The target is the Immunity protein 63 domain-containing protein from Feifania hominis.

Target sequence: MKNEYYDIIEEYYRPLAEEFGLKLVYLEEQDPREGNPFLLVGKDFVIYFYTFDFVYMYYYEKNENGDYHRRDIANLIALSCTNRERAKVSRNLDDSKRIERFLILHALTLQNYWKSLLMGDRHWIAEFKRCRWNSERVEIDQDMIKILKPYLH

Starting minibinder sequence: MKKISSFSESMTTKEFQEEYMRVYELKMQIRKLVREIRKAKDDPEKVEELKKKALEVIEKFNDPEFREEVLEKFEKIVERIEQ

Predicted structure:
Amino acid sequence: MKNEYYDIIEEYYRPLAEEFGLKLVYLEEQDPREGNPFLLVGKDFVIYFYTFDFVYMYYYEKNENGDYHRRDIANLIALSCTNRERAKVSRNLDDSKRIERFLILHALTLQNYWKSLLMGDRHWIAEFKRCRWNSERVEIDQDMIKILKPYLH
Amino acid sequence: MKKISSFSESMTTKEFQEEYMRVYELKMQIRKLVREIRKAKDDPEKVEELKKKALEVIEKFNDPEFREEVLEKFEKIVERIEQ
Repeated sequence: MKNEYYDIIEEYYRPLAEEFGLKLVYLEEQDPREGNPFLLVGKDFVIYFYTFDFVYMYYYEKNENGDYHRRDIANLIALSCTNRERAKVSRNLDDSKRIERFLILHALTLQNYWKSLLMGDRHWIAEFKRCRWNSERVEIDQDMIKILKPYLH
Repeated sequence: MKKISSFSESMTTKEFQEEYMRVYELKMQIRKLVREIRKAKDDPEKVEELKKKALEVIEKFNDPEFREEVLEKFEKIVERIEQ
């Protein structure tokens, strides 16, 4: 019912969403084994956050053919953080709260270094493609398409 | 020492990046194995083979708290699949 990380998401992602004109959406857990996803919904993109055993971030958009395209951006964001963001998280949470720490770390790093991504700019894709750890896919699970359809036109 | 407090503030940026990618790759392997277990749920011998492979991956986590948490979640998922 309530997202396990609701308080952290509201504290760090609600203000982020408001700053960039994004809609924060909590999805009900469809399979409790898979975690409690939430979305940041932009005008023509959706960032899907999955928090089961790590923080995964999938950037979805539709291409010109109307097909869905997914980019796994968690690595792009996490590898952009500096000791500044890590220190700020450590002053607020102990090491045992690993998912919470990563959720905060990702929010701070998005705010500090990826404002253009949150604004809907696509220039970050060139950097994304240069890093071999980043992945993308065109064929999207039909269950995932059903989830995205209300938010991604 | 890094095994006890992975992702700590005391890590250099390079150390953090290396450990982050190592953990990420291990988690991706486990998620792939879980998907394979779901597909093979009607073949008990294949399921046991895949569970053994997943346990070998789980043992590679440097942080014992990460390792224990991943193991617990993996076991719960597999129990539900086998139901």

Every structure and every effect on binding described here is computed, not measured in an experiment.

Q: Binder F66, in helix 3, rests against target R98. Does the F66Y candidate hold on to the target more tightly?

A: Seemingly yes, by prediction, and it becomes the best design so far. Tyrosine keeps an aromatic ring against target R98, while binder R80 no longer sits near the like charge of target R33. These contacts do not clearly explain the gain.

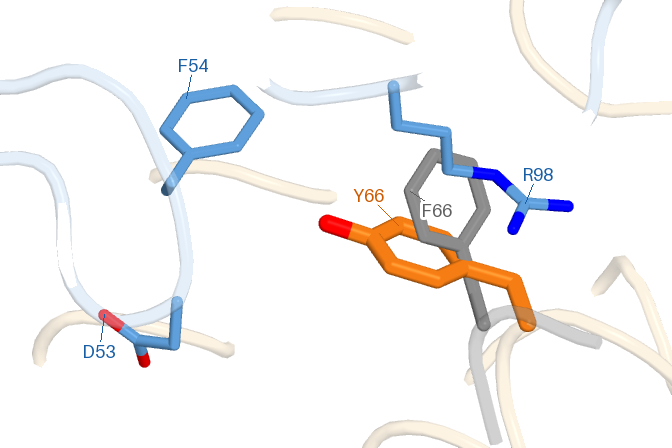
F66Y beside target D53, F54 and R98, with the old side chain gray, the new one orange and target residues blue. Only one of the repeated predictions is pictured each time, with dashes for its possible hydrogen bonds; the discussion ignores those that don't recur across predictions.

Q: Binder loop residue E9 touches target S90. In helix 1, T13 hydrogen-bonds to target N83 and R86, and M28 meets target Y56. Would E9S/T13Q/M28Q outcompete the best design so far?

A: Yes, the prediction is that it would, and all three swaps are kept. The backbone of S9 bonds to target D95, while Q28 has no lasting contact. Q13 touches target T82 and bonds to target R86 and the backbone of C81 and N83. Glutamine's longer reach may help, but no swap can be credited alone.

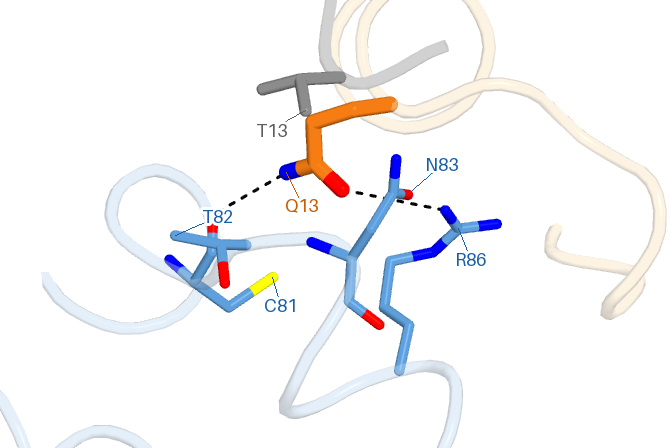
T13Q with target C81, T82, N83 and R86.

Q: Binder K27, in helix 1, forms a salt bridge with target D53 and a hydrogen bond with target Y56. In helix 3, binder K76 and I77 have no stable partner. Is K27L/K76G/I77V a weaker or stronger partner for the target?

A: Stronger, it appears from the model, so these swaps carry forward. L27 lies against target D53 and F54, V77 meets target F52, and G76 makes no contact. Binder D63 also gains a salt bridge to target R98. Nonpolar contact with the two phenylalanines may outweigh the lost lysine bonds, though the swaps are not tested separately.

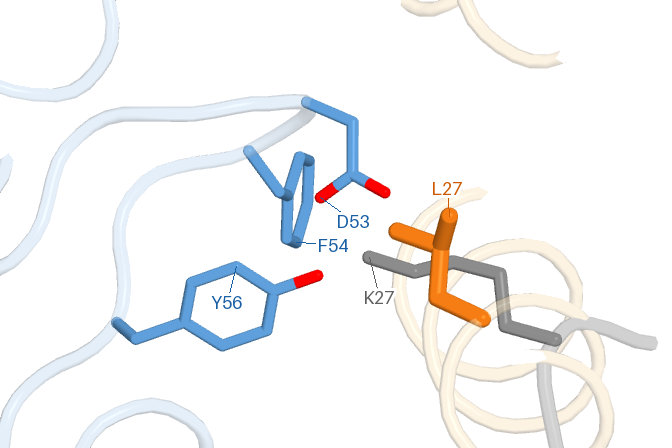
K27L with target D53, F54 and Y56.

Q: Binder loop residue M11 bonds through its backbone to target R86. In helix 1, F16 nestles among target C81, R86, F102 and L105, and Q17 touches target L79 and bonds to its backbone. How does M11F/F16R/Q17K fare against the best design so far?

A: It fares far worse in the prediction and is dropped. No reliable bound arrangement emerges, so there are no new contacts to read. Putting charged arginine into a largely hydrophobic site is a plausible cause, but the other swaps may contribute.

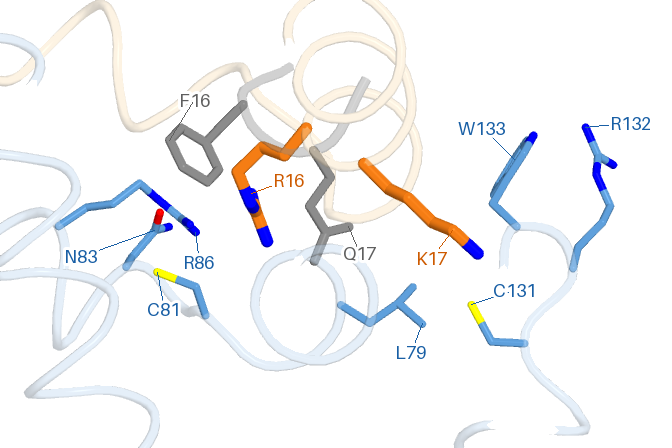
F16R/Q17K with target residues including L79, C81, R86 and W133.

Q: Binder K73, in helix 3, lies along target F52 and D53 and hydrogen-bonds to the F52 backbone. How does K73L look for binding?

A: Poor; predicted binding deteriorates, and lysine stays. Leucine touches the same residues, but its side chain cannot donate a hydrogen bond, which probably matters here. Binder Y24 also loses its bond to target D72.

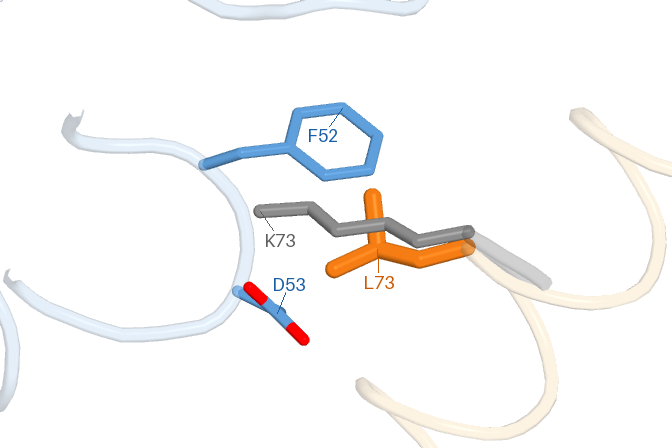
K73L with target F52 and D53.

Q: Binder loop residue S5 grazes target D95, and E25 in helix 1 touches target W133. Binder Y66 rests on target R98 and bonds to the backbone of target D53. Does S5D/E25D/Y66R hold on more tightly?

A: Seemingly not; its modelled grip loosens greatly, and it is set aside. Neither new aspartate keeps a contact. R66 loses the backbone bond and brings a positive charge next to target R98. Repulsion is a likely contributor, although its share cannot be separated out.

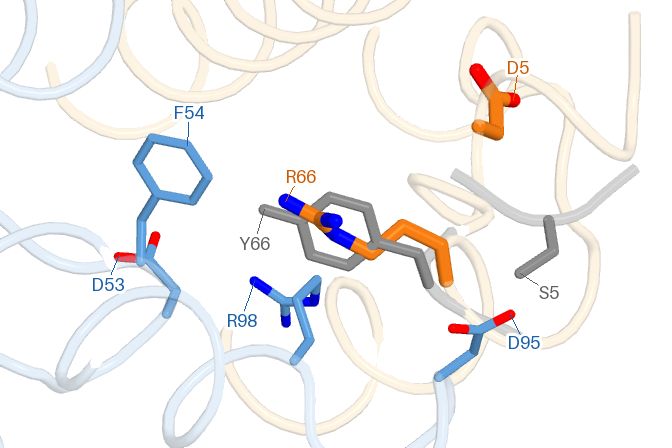
Y66R and S5D with target D53, F54, D95 and R98.

Q: Binder loop residue F7 sits against target F54 and F102. Would F7L outcompete the best design so far?

A: No, it is predicted to lose, so F7 remains. Leucine still touches target F102, adds target R98 and R101, and bonds to R101 through its own backbone, but it leaves target F54. A broad aromatic ring may suit this surface better than a branched side chain.

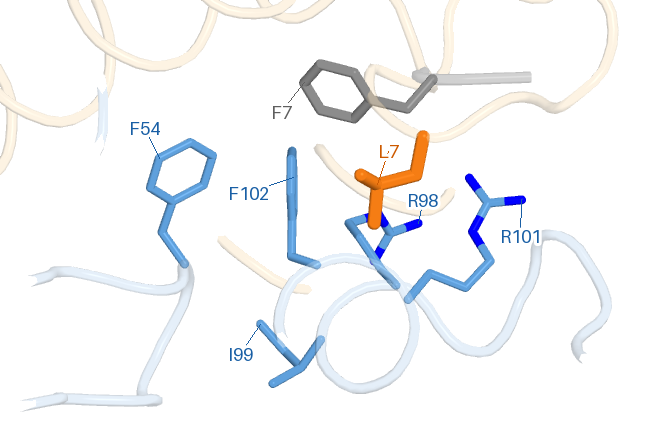
F7L with target F54, R98, I99, R101 and F102.

Q: Binder Y20, in helix 1, contacts target F54, N75, A78, L79 and F102, and hydrogen-bonds to target N75 and the A74 backbone. Binder F7 touches target F54 and F102, and binder E25 touches target W133. Is F7Y/Y20D/E25M a weaker or stronger partner?

A: Much weaker, by prediction, and it is discarded. The model cannot place the binder with confidence. Trading a well-surrounded ring for a short, charged aspartate is the likeliest cause, though this candidate does not isolate it.

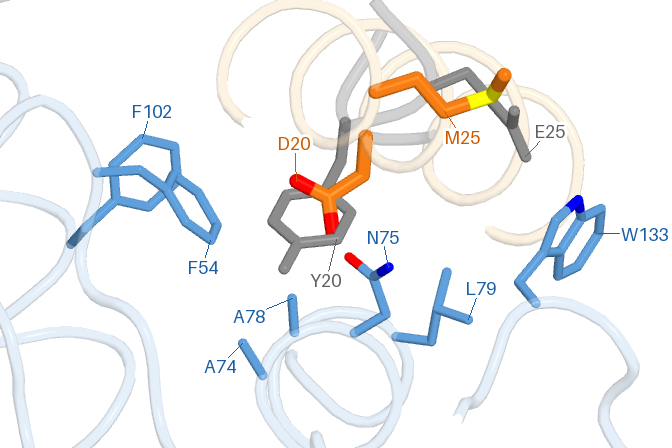
Y20D/E25M with target residues including F54, N75, A78, F102 and W133.

Q: Binder loop residue S8 bonds through its backbone to target R86. How does S8H fare?

A: It fares about equally in the model, and serine is retained. Histidine only brushes target R86 and D95, which suggests that this particular backbone bond is dispensable.

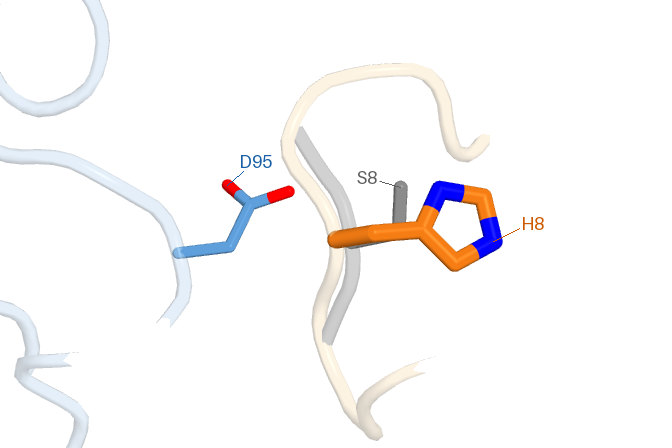
S8H with target D95.

Q: Binder Y20 sits between target F54 and the helix around A78, bonding to target N75 and the A74 backbone. Binder E25 touches target W133, and binder Y66 engages target R98 and the D53 backbone. How does Y20F/E25L/Y66Q look for binding?

A: Poor; computed binding declines, and none of the swaps is kept. F20 contacts target F54, A74, A78, F102 and H106 but makes neither hydrogen bond. L25 scarcely reaches target W133, and Q66 keeps only target R98. Losing the two tyrosines' bonds may account for part of the decline.

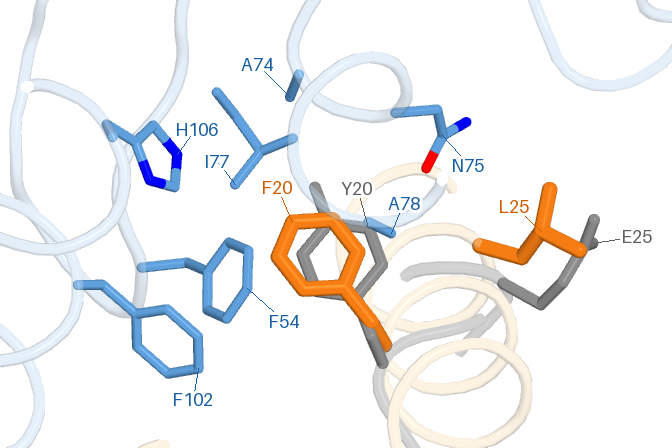
Y20F/E25L with target residues including F54, A74, N75, A78 and H106.

Q: Binder R80, in helix 3, leans on target E34 and forms a salt bridge with it. Does R80Y hold on more tightly?

A: Seemingly not; its predicted grip stays similar, and arginine remains. Tyrosine merely skims target D31, and binder K73 loses its bond to the target F52 backbone. The salt bridge thus seems to add little, and losing that K73 bond may not fully explain the K73L result.

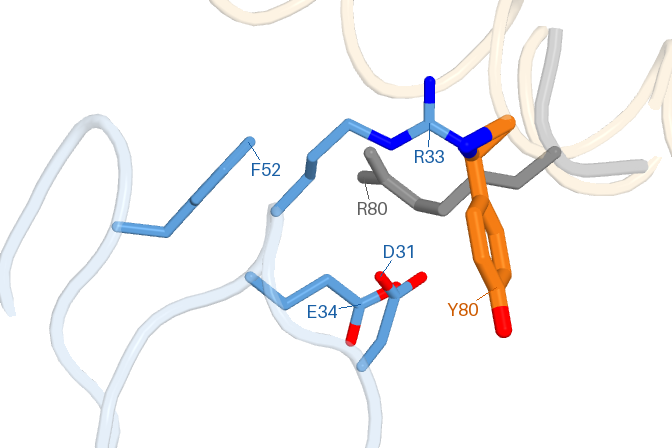
R80Y with target D31, R33, E34 and F52.

Q: Binder E69, in helix 3, forms a salt bridge with target R98. Would E69S outcompete the best design so far?

A: No, it is expected to lose, so glutamate stays. Short, neutral serine hardly reaches target R98, suggesting that this charge pair is worth preserving.

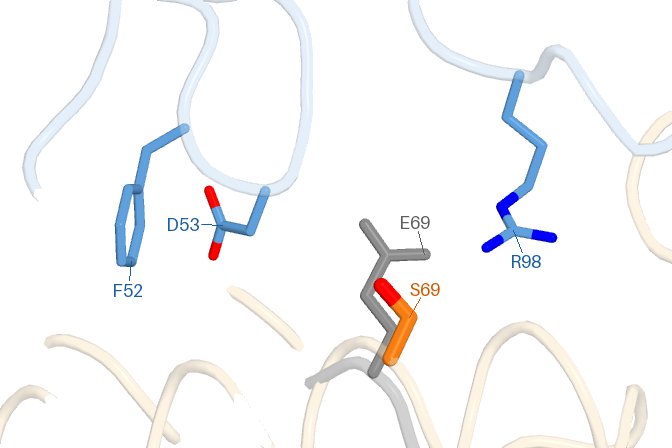
E69S with target F52, D53 and R98.

Q: Binder loop residue T12 grazes target R86. Binder Q17 touches target L79 and bonds to its backbone, while binder Y66 engages target R98 and the D53 backbone. Is T12A/Q17D/Y66L a weaker or stronger partner?

A: Far weaker, the model suggests, and it is dropped. A12 has no lasting contact. D17 and L66 still touch target L79 and R98 respectively, but both bonds to the target backbone vanish. The binder shifts, and its F7 leaves target F54 and F102. Those bonds may help position the binder, though no single swap can be blamed.

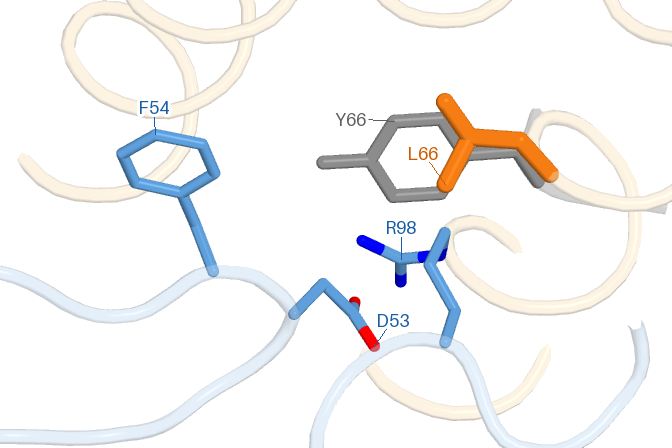
Y66L with target D53, F54 and R98.

Q: Binder R31, in helix 1, lies against target Y56 and hydrogen-bonds to target Y58. How does R31K fare against the best design so far?

A: It is predicted to fare about equally and is not adopted. Lysine makes both contacts, probably because it too offers a long chain ending in a hydrogen-bond donor.

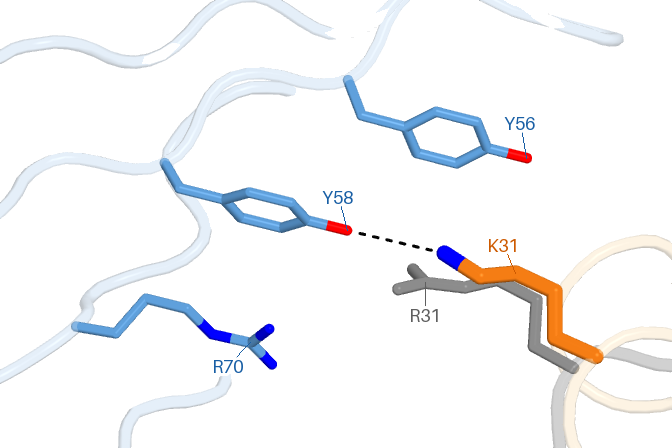
R31K with target Y56, Y58 and R70.

Q: Binder M11, in the loop before helix 1, bonds through its backbone to target R86. How does M11L look for binding?

A: Promising: predicted binding improves, making this the best design so far. Leucine keeps the same bond, so its own contacts do not explain the gain. Binder S9 now touches target R86 and A87 instead of bonding to target D95, and binder Q17 bonds to the target A78 backbone. Binder F7 leaves target F54, and binder Q13 leaves target T82. The loop may settle more favorably.

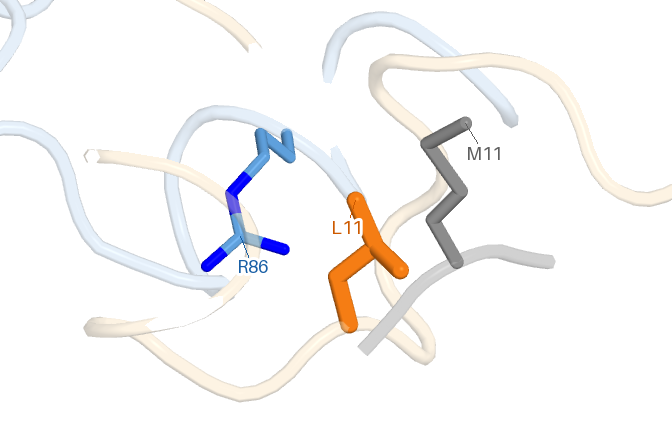
M11L with target R86.

Q: Binder Q17 touches target A78 and W133 and bonds to the A78 backbone. Binder loop residue D42 has no stable contact, and binder R80 pairs with target E34. Does Q17K/D42G/R80Y hold on more tightly?

A: Seemingly not; its computed grip loosens, and the swaps are left behind. K17 touches target L79 and bonds to its backbone instead, G42 makes no contact, and Y80 meets target D31 and R33. Since R80Y alone changes little, the likelier causes are a poorer fit for lysine or added flexibility from glycine.

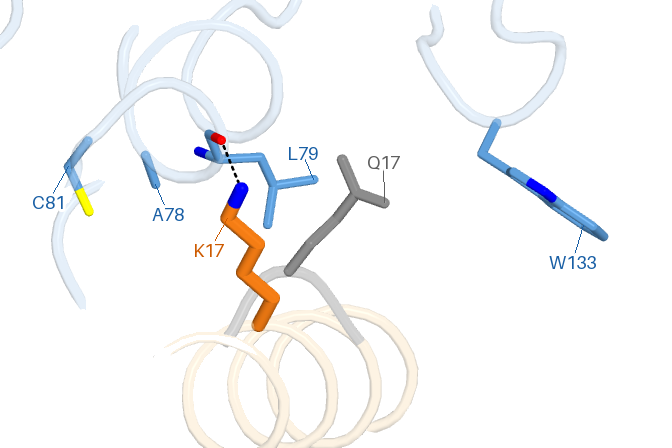
Q17K with target A78, L79, C81 and W133.

The best design overall is the M11L candidate, which carries E9S/M11L/T13Q/K27L/M28Q/F66Y/K76G/I77V. It is predicted to bind far better than the start, with a confidently modelled interface.

Final sequence: MKKISSFSSSLTQKEFQEEYMRVYELLQQIRKLVREIRKAKDDPEKVEELKKKALEVIEKFNDPEYREEVLEKFEGVVERIEQ

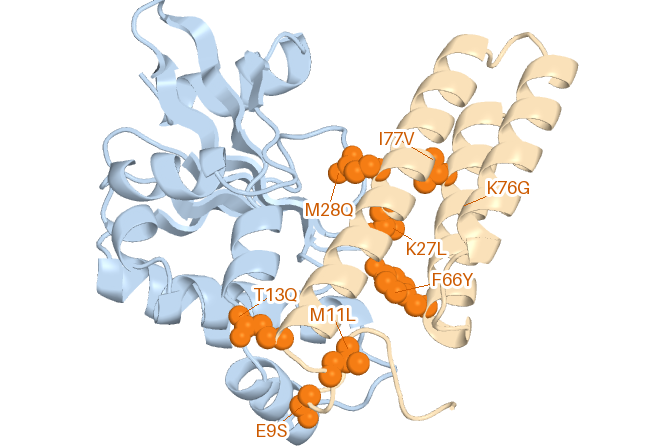
The whole final complex, with the target pale blue, the binder pale orange and side chains that differ from the start as orange spheres.

The predictions favor a binder with aromatic anchors: F7 against target F102, F16 among target C81, R86 and L105, and Y20 against target F54, A74, I77 and A78, with a bond to target H106. Binder Y24, never swapped, adds a ring against target F54 and Y56 and a bond to target D72. Leucine is favored over methionine at binder position 11. Nonpolar L27 and V77 appear to suit target F54 and F52, though they are only tested within a group.

Among the binder's polar contacts, the predictions favor tyrosine at 66 and glutamate at 69 around target R98, lysine at 73 beside target F52 and, less certainly, glutamine at 17. Binder positions 8, 31 and 80 tolerate the single swaps tried. The predictions disfavor leucine at 7 or 73 and serine at 69. On the evidence of grouped swaps, they also argue against charged side chains at binder positions 16, 17 and 20, and against a positive charge facing target R98.